Scientist: The target is a DUF6924 domain-containing protein from Nocardia: MLDTVYDDTPLIRTDYSDPARWDMMRRVVTTPNEDECAAYVEFIEDRAYRNLTFDRVLDLVPANFRHRMLIVADAITMNSAELPLLCVDLETDTYGRALRVIAAELHSIENNISIVNMYFSEFIDAADGDEIFRGF

The starting nanobody, numbered sequentially along its chain, is: EVQLLESGGGEVQPGGSLRLSCAASGFTVSENIMSWYRQAPGKQREWVSVITVSGNTLYAESVKGRFTISRDNAKNTLYLQMSSLRAEDTAVYYCAKYDISEYRTDLYWGQGTLVTVKP

This is the structural model for those sequences.
């Protein structure tokens, strides 16, 4: 069970097989890009969440959860060159809808959802033909 | 073939109650994440409530304490018990099933049932 509130958008580690890929993903997510944008996330490393599948991710969400989105770094994230993170909509028009977002573009969805500037569906509609969001 | 058939909508006075039903076929309700959505005239569809596979329930802030999502596994049916209804609850209510894959989650929708709360 997650806490009801974190300082920043929660990012849950569910794959523990590759510490170096995890560290690389964290660096990509937290390093400001050319426009000074970075995602604001709190990394959650609880081994009780190891190998957790998406159908069980919503079970982690407590009553009175204060975040509009949560993010999952899973085996697909760690084993793909672009580190595609699973972003889960919690408070917009597609609650429980999920989208793969490459780590370099996580700031785009995280920032805009956190300040209620865009709907999750706008990111879904902008995803590439392989259903991964790589930016606008 | 997944089918979702909502019923139980109608007209009700403010403060009244209604129970919506969603009869499901082609899948088992208790083995899936299920939710209710609603769409008021001229507005975007919005989430109302979800019940997870394990039976945990979550609600939109606007309906907390007034609405209760539940399921009946023997009838393969999802419910929304609505009470203390207000004019702003007027909408078409949709049942939704989540279809989850490694890369995306799709939603399957019913046709909806209209709830009208009279002024």
């Amino acid at each position: 069970m997650l806490d009801t509130v974190y300082d920043d958008t929660p990012l849950i580690r569910t794959d523990y097989s590759d510490p170096a890929r995890w560290d690389m993903m964290r660096r990509v997510v937290t390093t400001p890009n050319e426009d000074e944008c970075a995602a604001y996330v709190e990394f959650i490393e609880d081994r009780a969440y190891r190998n957790l599948t998406f159908d069980r991710v919503l079970d982690l969400v407590p009553a009175n959860f204060r975040h509009r989105m949560l993010i999952v770094a899973d085996a697909i994230t760690m084993n793909s060159a672009e580190l595609p993170l699973l972003c889960v909509d919690l408070e917009t028009d597609t609650y429980g809808r999920a989208l793969r977002v490459i780590a370099a573009e996580l700031h785009s969805i995280e920032n805009n959802i956190s300040i209620v500037n865009m709907y999750f569906s706008e990111f879904i509609d902008a995803a590439d033909g392989d259903e991964i969001f790589r930016g606008f | 073939e997944v089918q979702l058939l909502e019923s139980g909508g109608g007209e009700v006075q403010p403060g009244g109650s209604l129970r919506l039903s969603c009869a499901a076929s082609g899948f088992t309700v208790s083995e899936n994440i299920m939710s209710w959505y609603r769409q008021a005239p001229g507005k975007q569809r919005e989430w109302v409530s979800v019940i997870t596979v394990s039976g945990n329930t979550l609600y939109a802030e606007s309906v907390k304490g007034r609405f209760t999502i539940s399921r009946d596994n023997a009838k393969n049916t999802l419910y929304l018990q609505m009470s203390s209804l207000r004019a702003e609850d007027t909408a078409v209510y949709y049942c939704a099933k989540y279809d989850i894959s490694e890369y995306r989650t799709d939603l399957y929708w019913g046709q909806g049932t209209l709830v009208t709360v009279k002024p």

Colleague: The structures and the direction of each binding change are computed predictions, unconfirmed by measurement.

Scientist: Suppose someone swaps in V53→I. Is that an upgrade for binding?

Colleague: Yes, a predicted upgrade, and it becomes the baseline. In CDR2, valine has no steady target contact, whereas isoleucine rests against target D55. Its extra carbon probably supplies the reach.

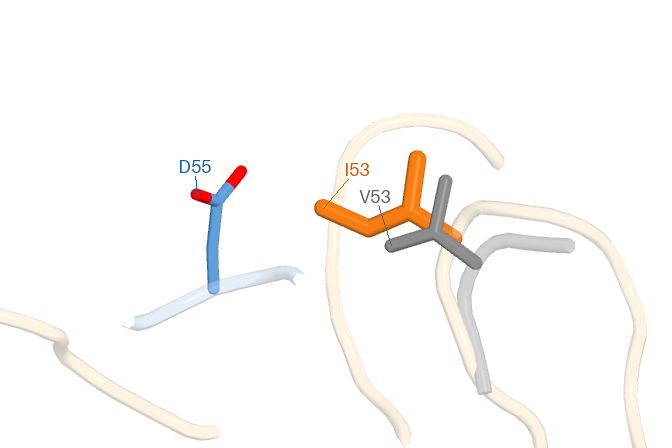
V53→I beside target D55, with the old side chain gray, the new one orange and target residues blue. Dashes in these pictures mark polar contacts in a single prediction; the discussion ignores those that don't recur across predictions.

Scientist: Would trading the baseline for the N56→G candidate improve our hit?

Colleague: No, a large predicted setback. This CDR2 asparagine hydrogen-bonds to target D59, and with glycine the binder has no reliable placement. The bond may matter in this baseline's particular arrangement.

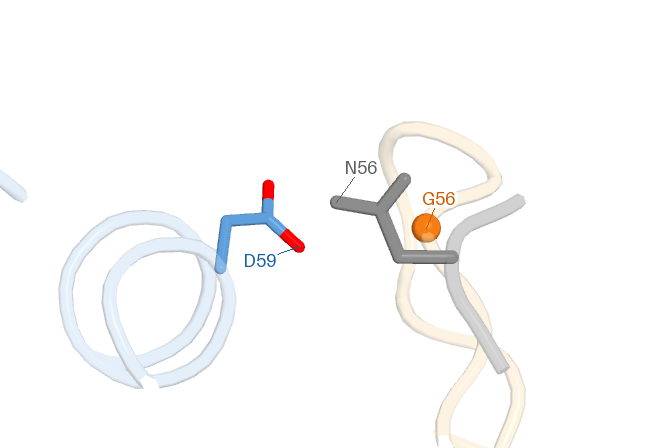
N56→G beside target D59.

Scientist: Does T52→Y improve binding?

Colleague: No, predicted binding is far worse. The CDR2 threonine touches target L58 and D59 and hydrogen-bonds to the latter. The candidate's pose is uncertain, but a bulky ring probably cannot reproduce that close polar fit.

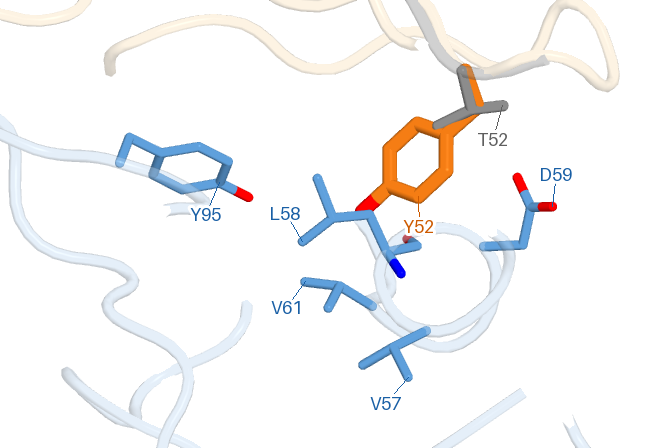
T52→Y overlaid on the earlier pose, with target V57, L58, D59, V61 and Y95.

Scientist: Suppose we put L58→F in the binder. An upgrade?

Colleague: No, a predicted downgrade. Leucine in CDR2 lies against target V61, and phenylalanine leaves the binding arrangement unresolved. Both are hydrophobic, so the ring's size or shape may be the trouble.

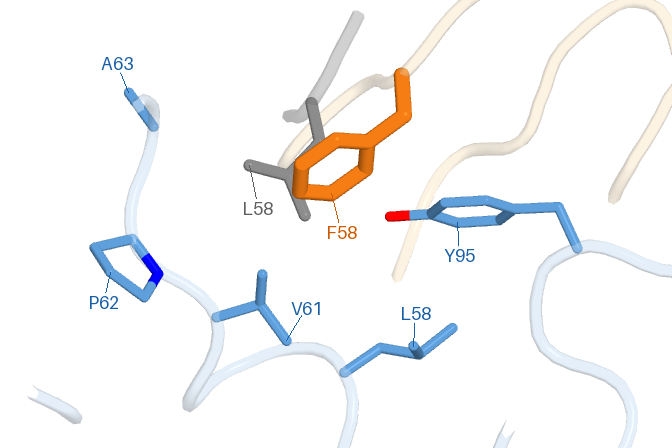
Binder L58→F near target L58, V61, P62, A63 and Y95.

Scientist: Would the T52→E candidate improve on the baseline?

Colleague: No, a major predicted setback, with no dependable pose. The threonine that bonds to target D59 gives way to a longer, negative side chain, which that aspartate probably repels.

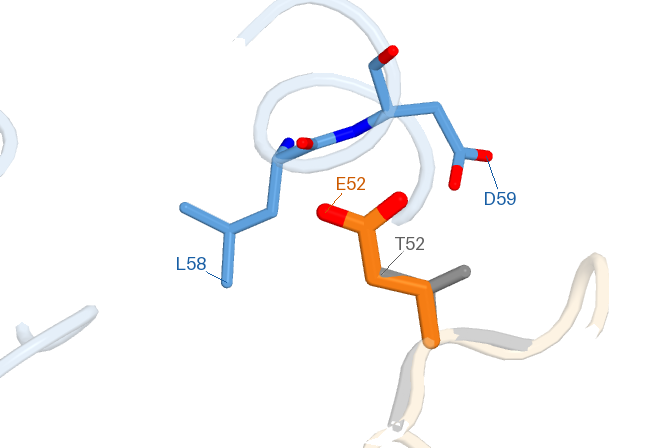
T52→E overlaid on the earlier pose, with target L58 and D59.

Scientist: Does T105→I improve binding?

Colleague: No, it is predicted to be much worse. This CDR3 threonine contacts target R97, and its backbone hydrogen-bonds to R97 and the backbone of A98. The candidate cannot be placed confidently. Perhaps backbones this close leave too little room for isoleucine.

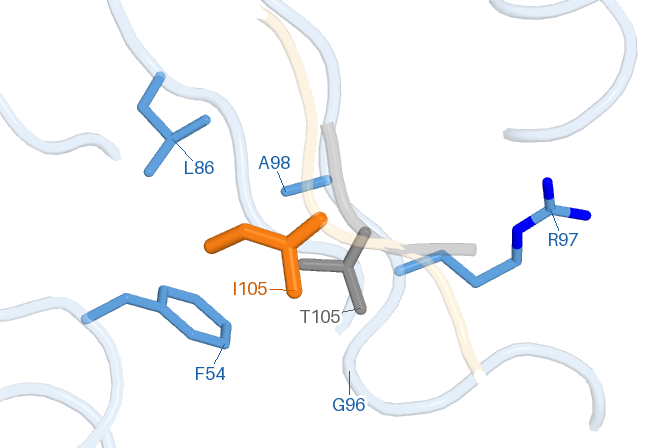
T105→I among target F54, L86, G96, R97 and A98.

Scientist: Suppose we try N56→D. Is that an upgrade?

Colleague: No, a steep predicted downgrade, and the pose is unsettled. Aspartate resembles asparagine in shape, but lacks the amide that donates a hydrogen bond to target D59. It probably brings two negative charges together instead.

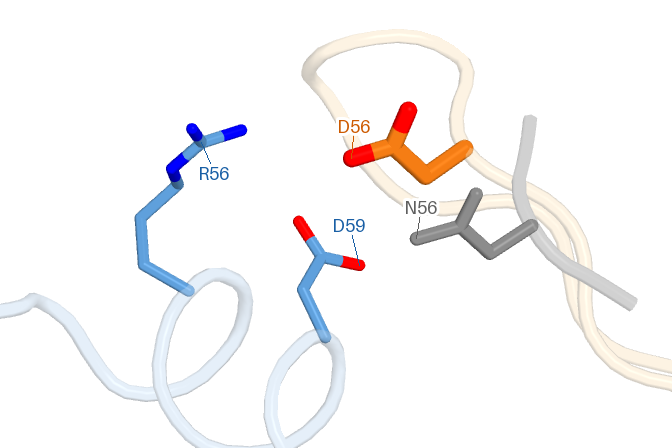
N56→D near target R56 and D59.

Scientist: Would switching to R104→Y/T105→E improve our hit?

Colleague: No, a large predicted setback, without a trustworthy pose. In CDR3, binder R104 forms a salt bridge with target E131, despite sitting near the positive target R97. Tyrosine cannot keep that bridge, and glutamate may disturb the backbone pairing of position 105 with target A98. Neither mutation can be blamed separately.

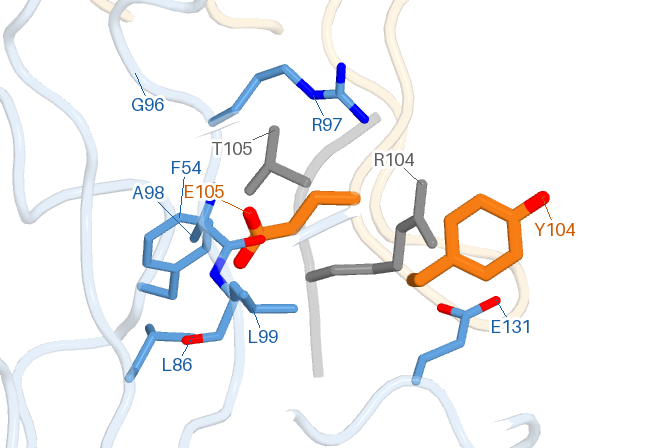
R104→Y/T105→E overlaid on the earlier pose, with target residues including F54, R97, A98 and E131.

Scientist: Does L58→K/L107→Q improve binding?

Colleague: No, computed binding is far worse, and the placement is doubtful. Binder L58 touches target V61, while L107 in CDR3 leans on target R97. Long, flexible polar replacements may serve those contacts poorly, though their effects aren't separated.

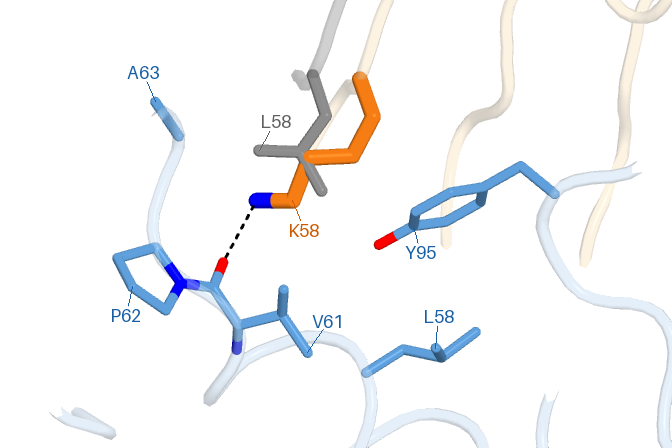
Binder L58→K near target L58, V61, P62, A63 and Y95.

Scientist: Suppose someone introduces I100→Y. Would that be an upgrade?

Colleague: No, a predicted downgrade. Tyrosine keeps this CDR3 position's contacts with target F54 and D55 and adds a hydrogen bond to the target G96 backbone. Binder T105 also gains a bond to the target A98 backbone, and binder R104 no longer sits close to target R97. These changes look favorable, so the contacts don't explain the result.

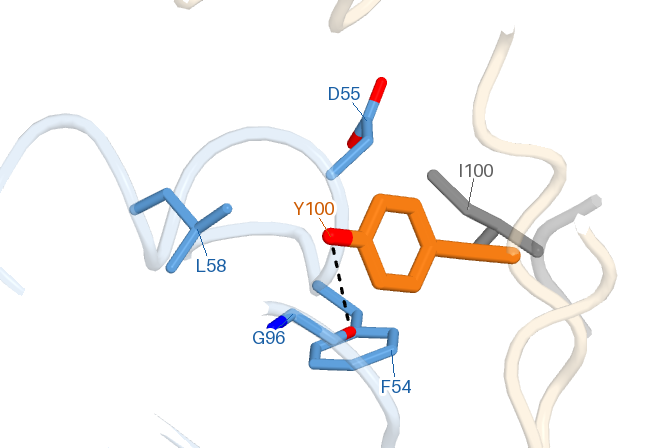
I100→Y among target F54, D55, L58 and G96.

Scientist: Would replacing the baseline with the S54→K candidate be an improvement?

Colleague: No, a predicted setback, and the pose is uncertain. This CDR2 serine hydrogen-bonds to target D59. Lysine offers a complementary charge, but is probably too long to preserve that geometry.

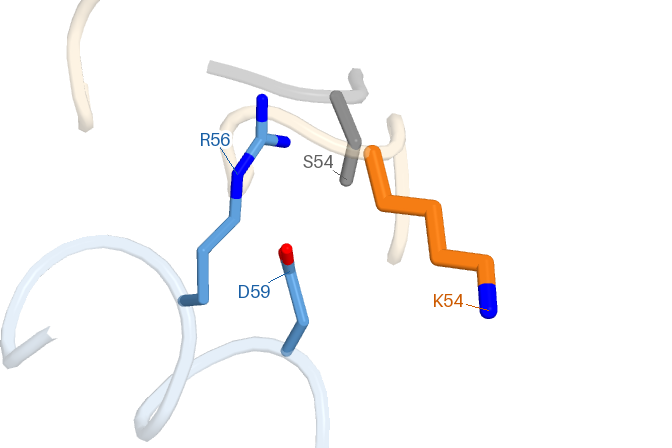
S54→K near target R56 and D59.

Scientist: Does E102→V improve binding?

Colleague: No, predicted binding is worse. Either residue at this CDR3 position touches target I76 and bonds through its backbone to target R100. With those contacts unchanged, the cause is unclear, but hydrophobicity alone seems insufficient.

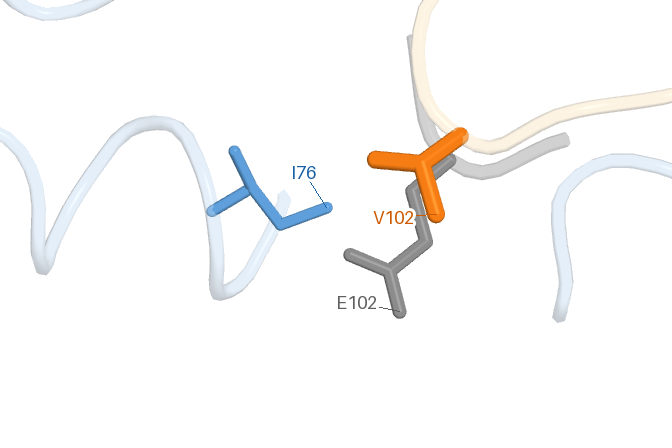
E102→V beside target I76.

Scientist: Suppose we swap in E102→P. An upgrade?

Colleague: Yes, a predicted upgrade, and the baseline takes it on. Proline preserves the contacts with target I76 and R100 and also reaches target F54. Its ring restricts the backbone, which may hold CDR3 in a suitable shape as valine cannot.

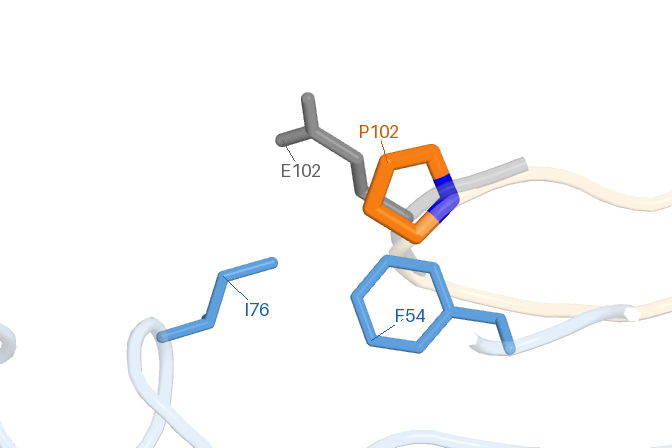
E102→P beside target F54 and I76.

Scientist: Would moving to L58→N/T105→V improve our hit?

Colleague: Yes, a predicted improvement, and both carry forward. Binder N58 replaces packing against target V61 with a hydrogen bond to its backbone. Binder V105 keeps the backbone pairing with target A98 and trades the R97 contacts for packing against F54 and A98. Being about threonine's size, valine may fit where isoleucine doesn't. Elsewhere, binder I33 gains target D55, while binder I53 and P102 lose touch with target R56 and F54, respectively. Neither mutation earns the credit alone.

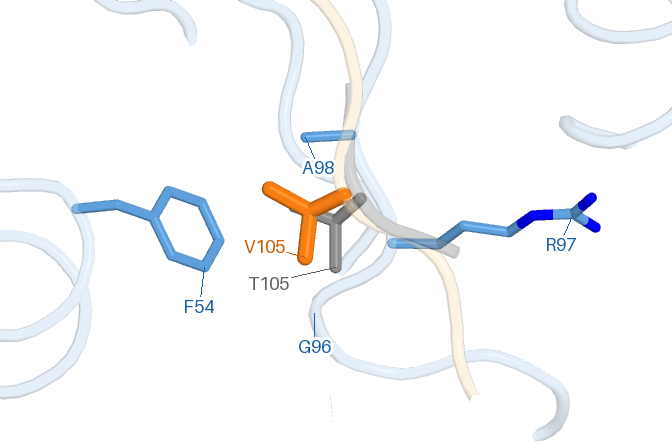
T105→V among target F54, G96, R97 and A98.

Scientist: Does Y103→L/L107→I improve binding?

Colleague: Yes, predicted binding improves, and both CDR3 mutations join the baseline. Binder L103 retains the packing and backbone pairing with target R100, but gives up tyrosine's contacts with I76 and I132. Where binder L107 only grazes target T94, isoleucine settles against T94 and R97, and the binder's framework W109 now meets T94 too. That added packing may outweigh the losses, though neither mutation is isolated.

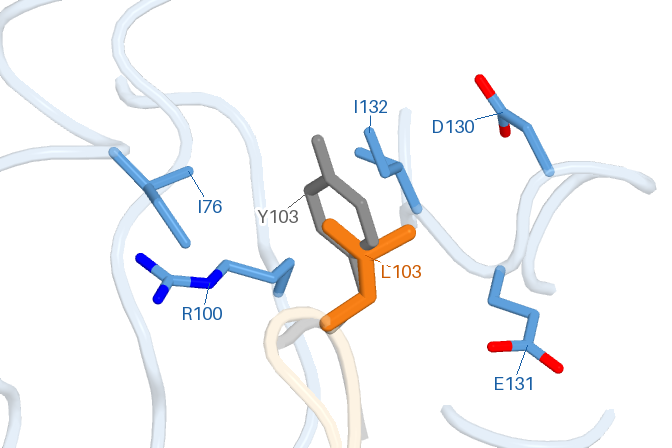
Y103→L near target I76, R100, D130, E131 and I132.

Scientist: Suppose someone puts N56→G into this baseline. Is that an upgrade?

Colleague: Yes, a predicted upgrade, so it stays. Asparagine touches and hydrogen-bonds to target D59, whereas glycine hardly reaches it, and binder D106 loses its salt bridge with target R97. Those losses don't explain a gain. Since the same mutation fares far worse on the earlier baseline, its effect apparently depends on the intervening changes, possibly including nearby binder N58.

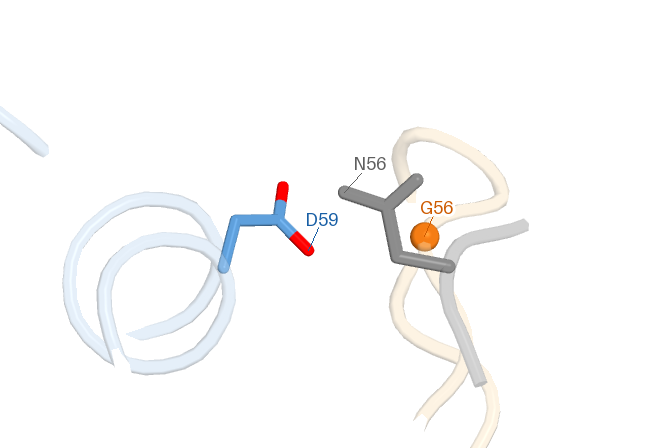
N56→G beside target D59.

Scientist: Which design is best overall?

Colleague: The one carrying V53→I/N56→G/L58→N/E102→P/Y103→L/T105→V/L107→I. It is predicted to bind far better than the start, with a confidently modelled interface: EVQLLESGGGEVQPGGSLRLSCAASGFTVSENIMSWYRQAPGKQREWVSVITISGGTNYAESVKGRFTISRDNAKNTLYLQMSSLRAEDTAVYYCAKYDISPLRVDIYWGQGTLVTVKP

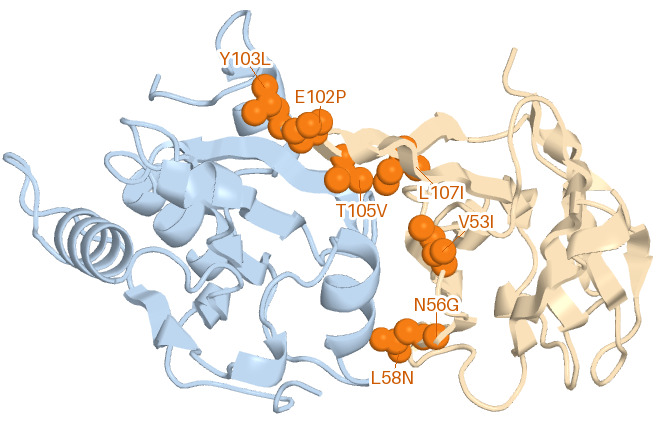
The final complex, with the target pale blue, the binder pale orange and side chains that differ from the start as orange spheres.

Scientist: So what does this target want from a binder?

Colleague: The predictions favor small hydroxyl side chains at binder 52 and 54 for target D59, isoleucine at 53 against target D55, and asparagine at 58 bonding to the target V61 backbone. Binder Y37, W47 and Y98 gather around target Y95, while binder I33, I100 and V105 cover target F54.

In CDR3, they favor backbone bonds to target A98 and R100, with proline at 102, leucine at 103, compact valine at 105 and isoleucine at 107 against target T94 and R97. They disfavor acidic residues at binder 52 and 56 and larger side chains at 52, 54, 58, 100 and 105. Glycine at 56 is favored only with the other retained mutations in place.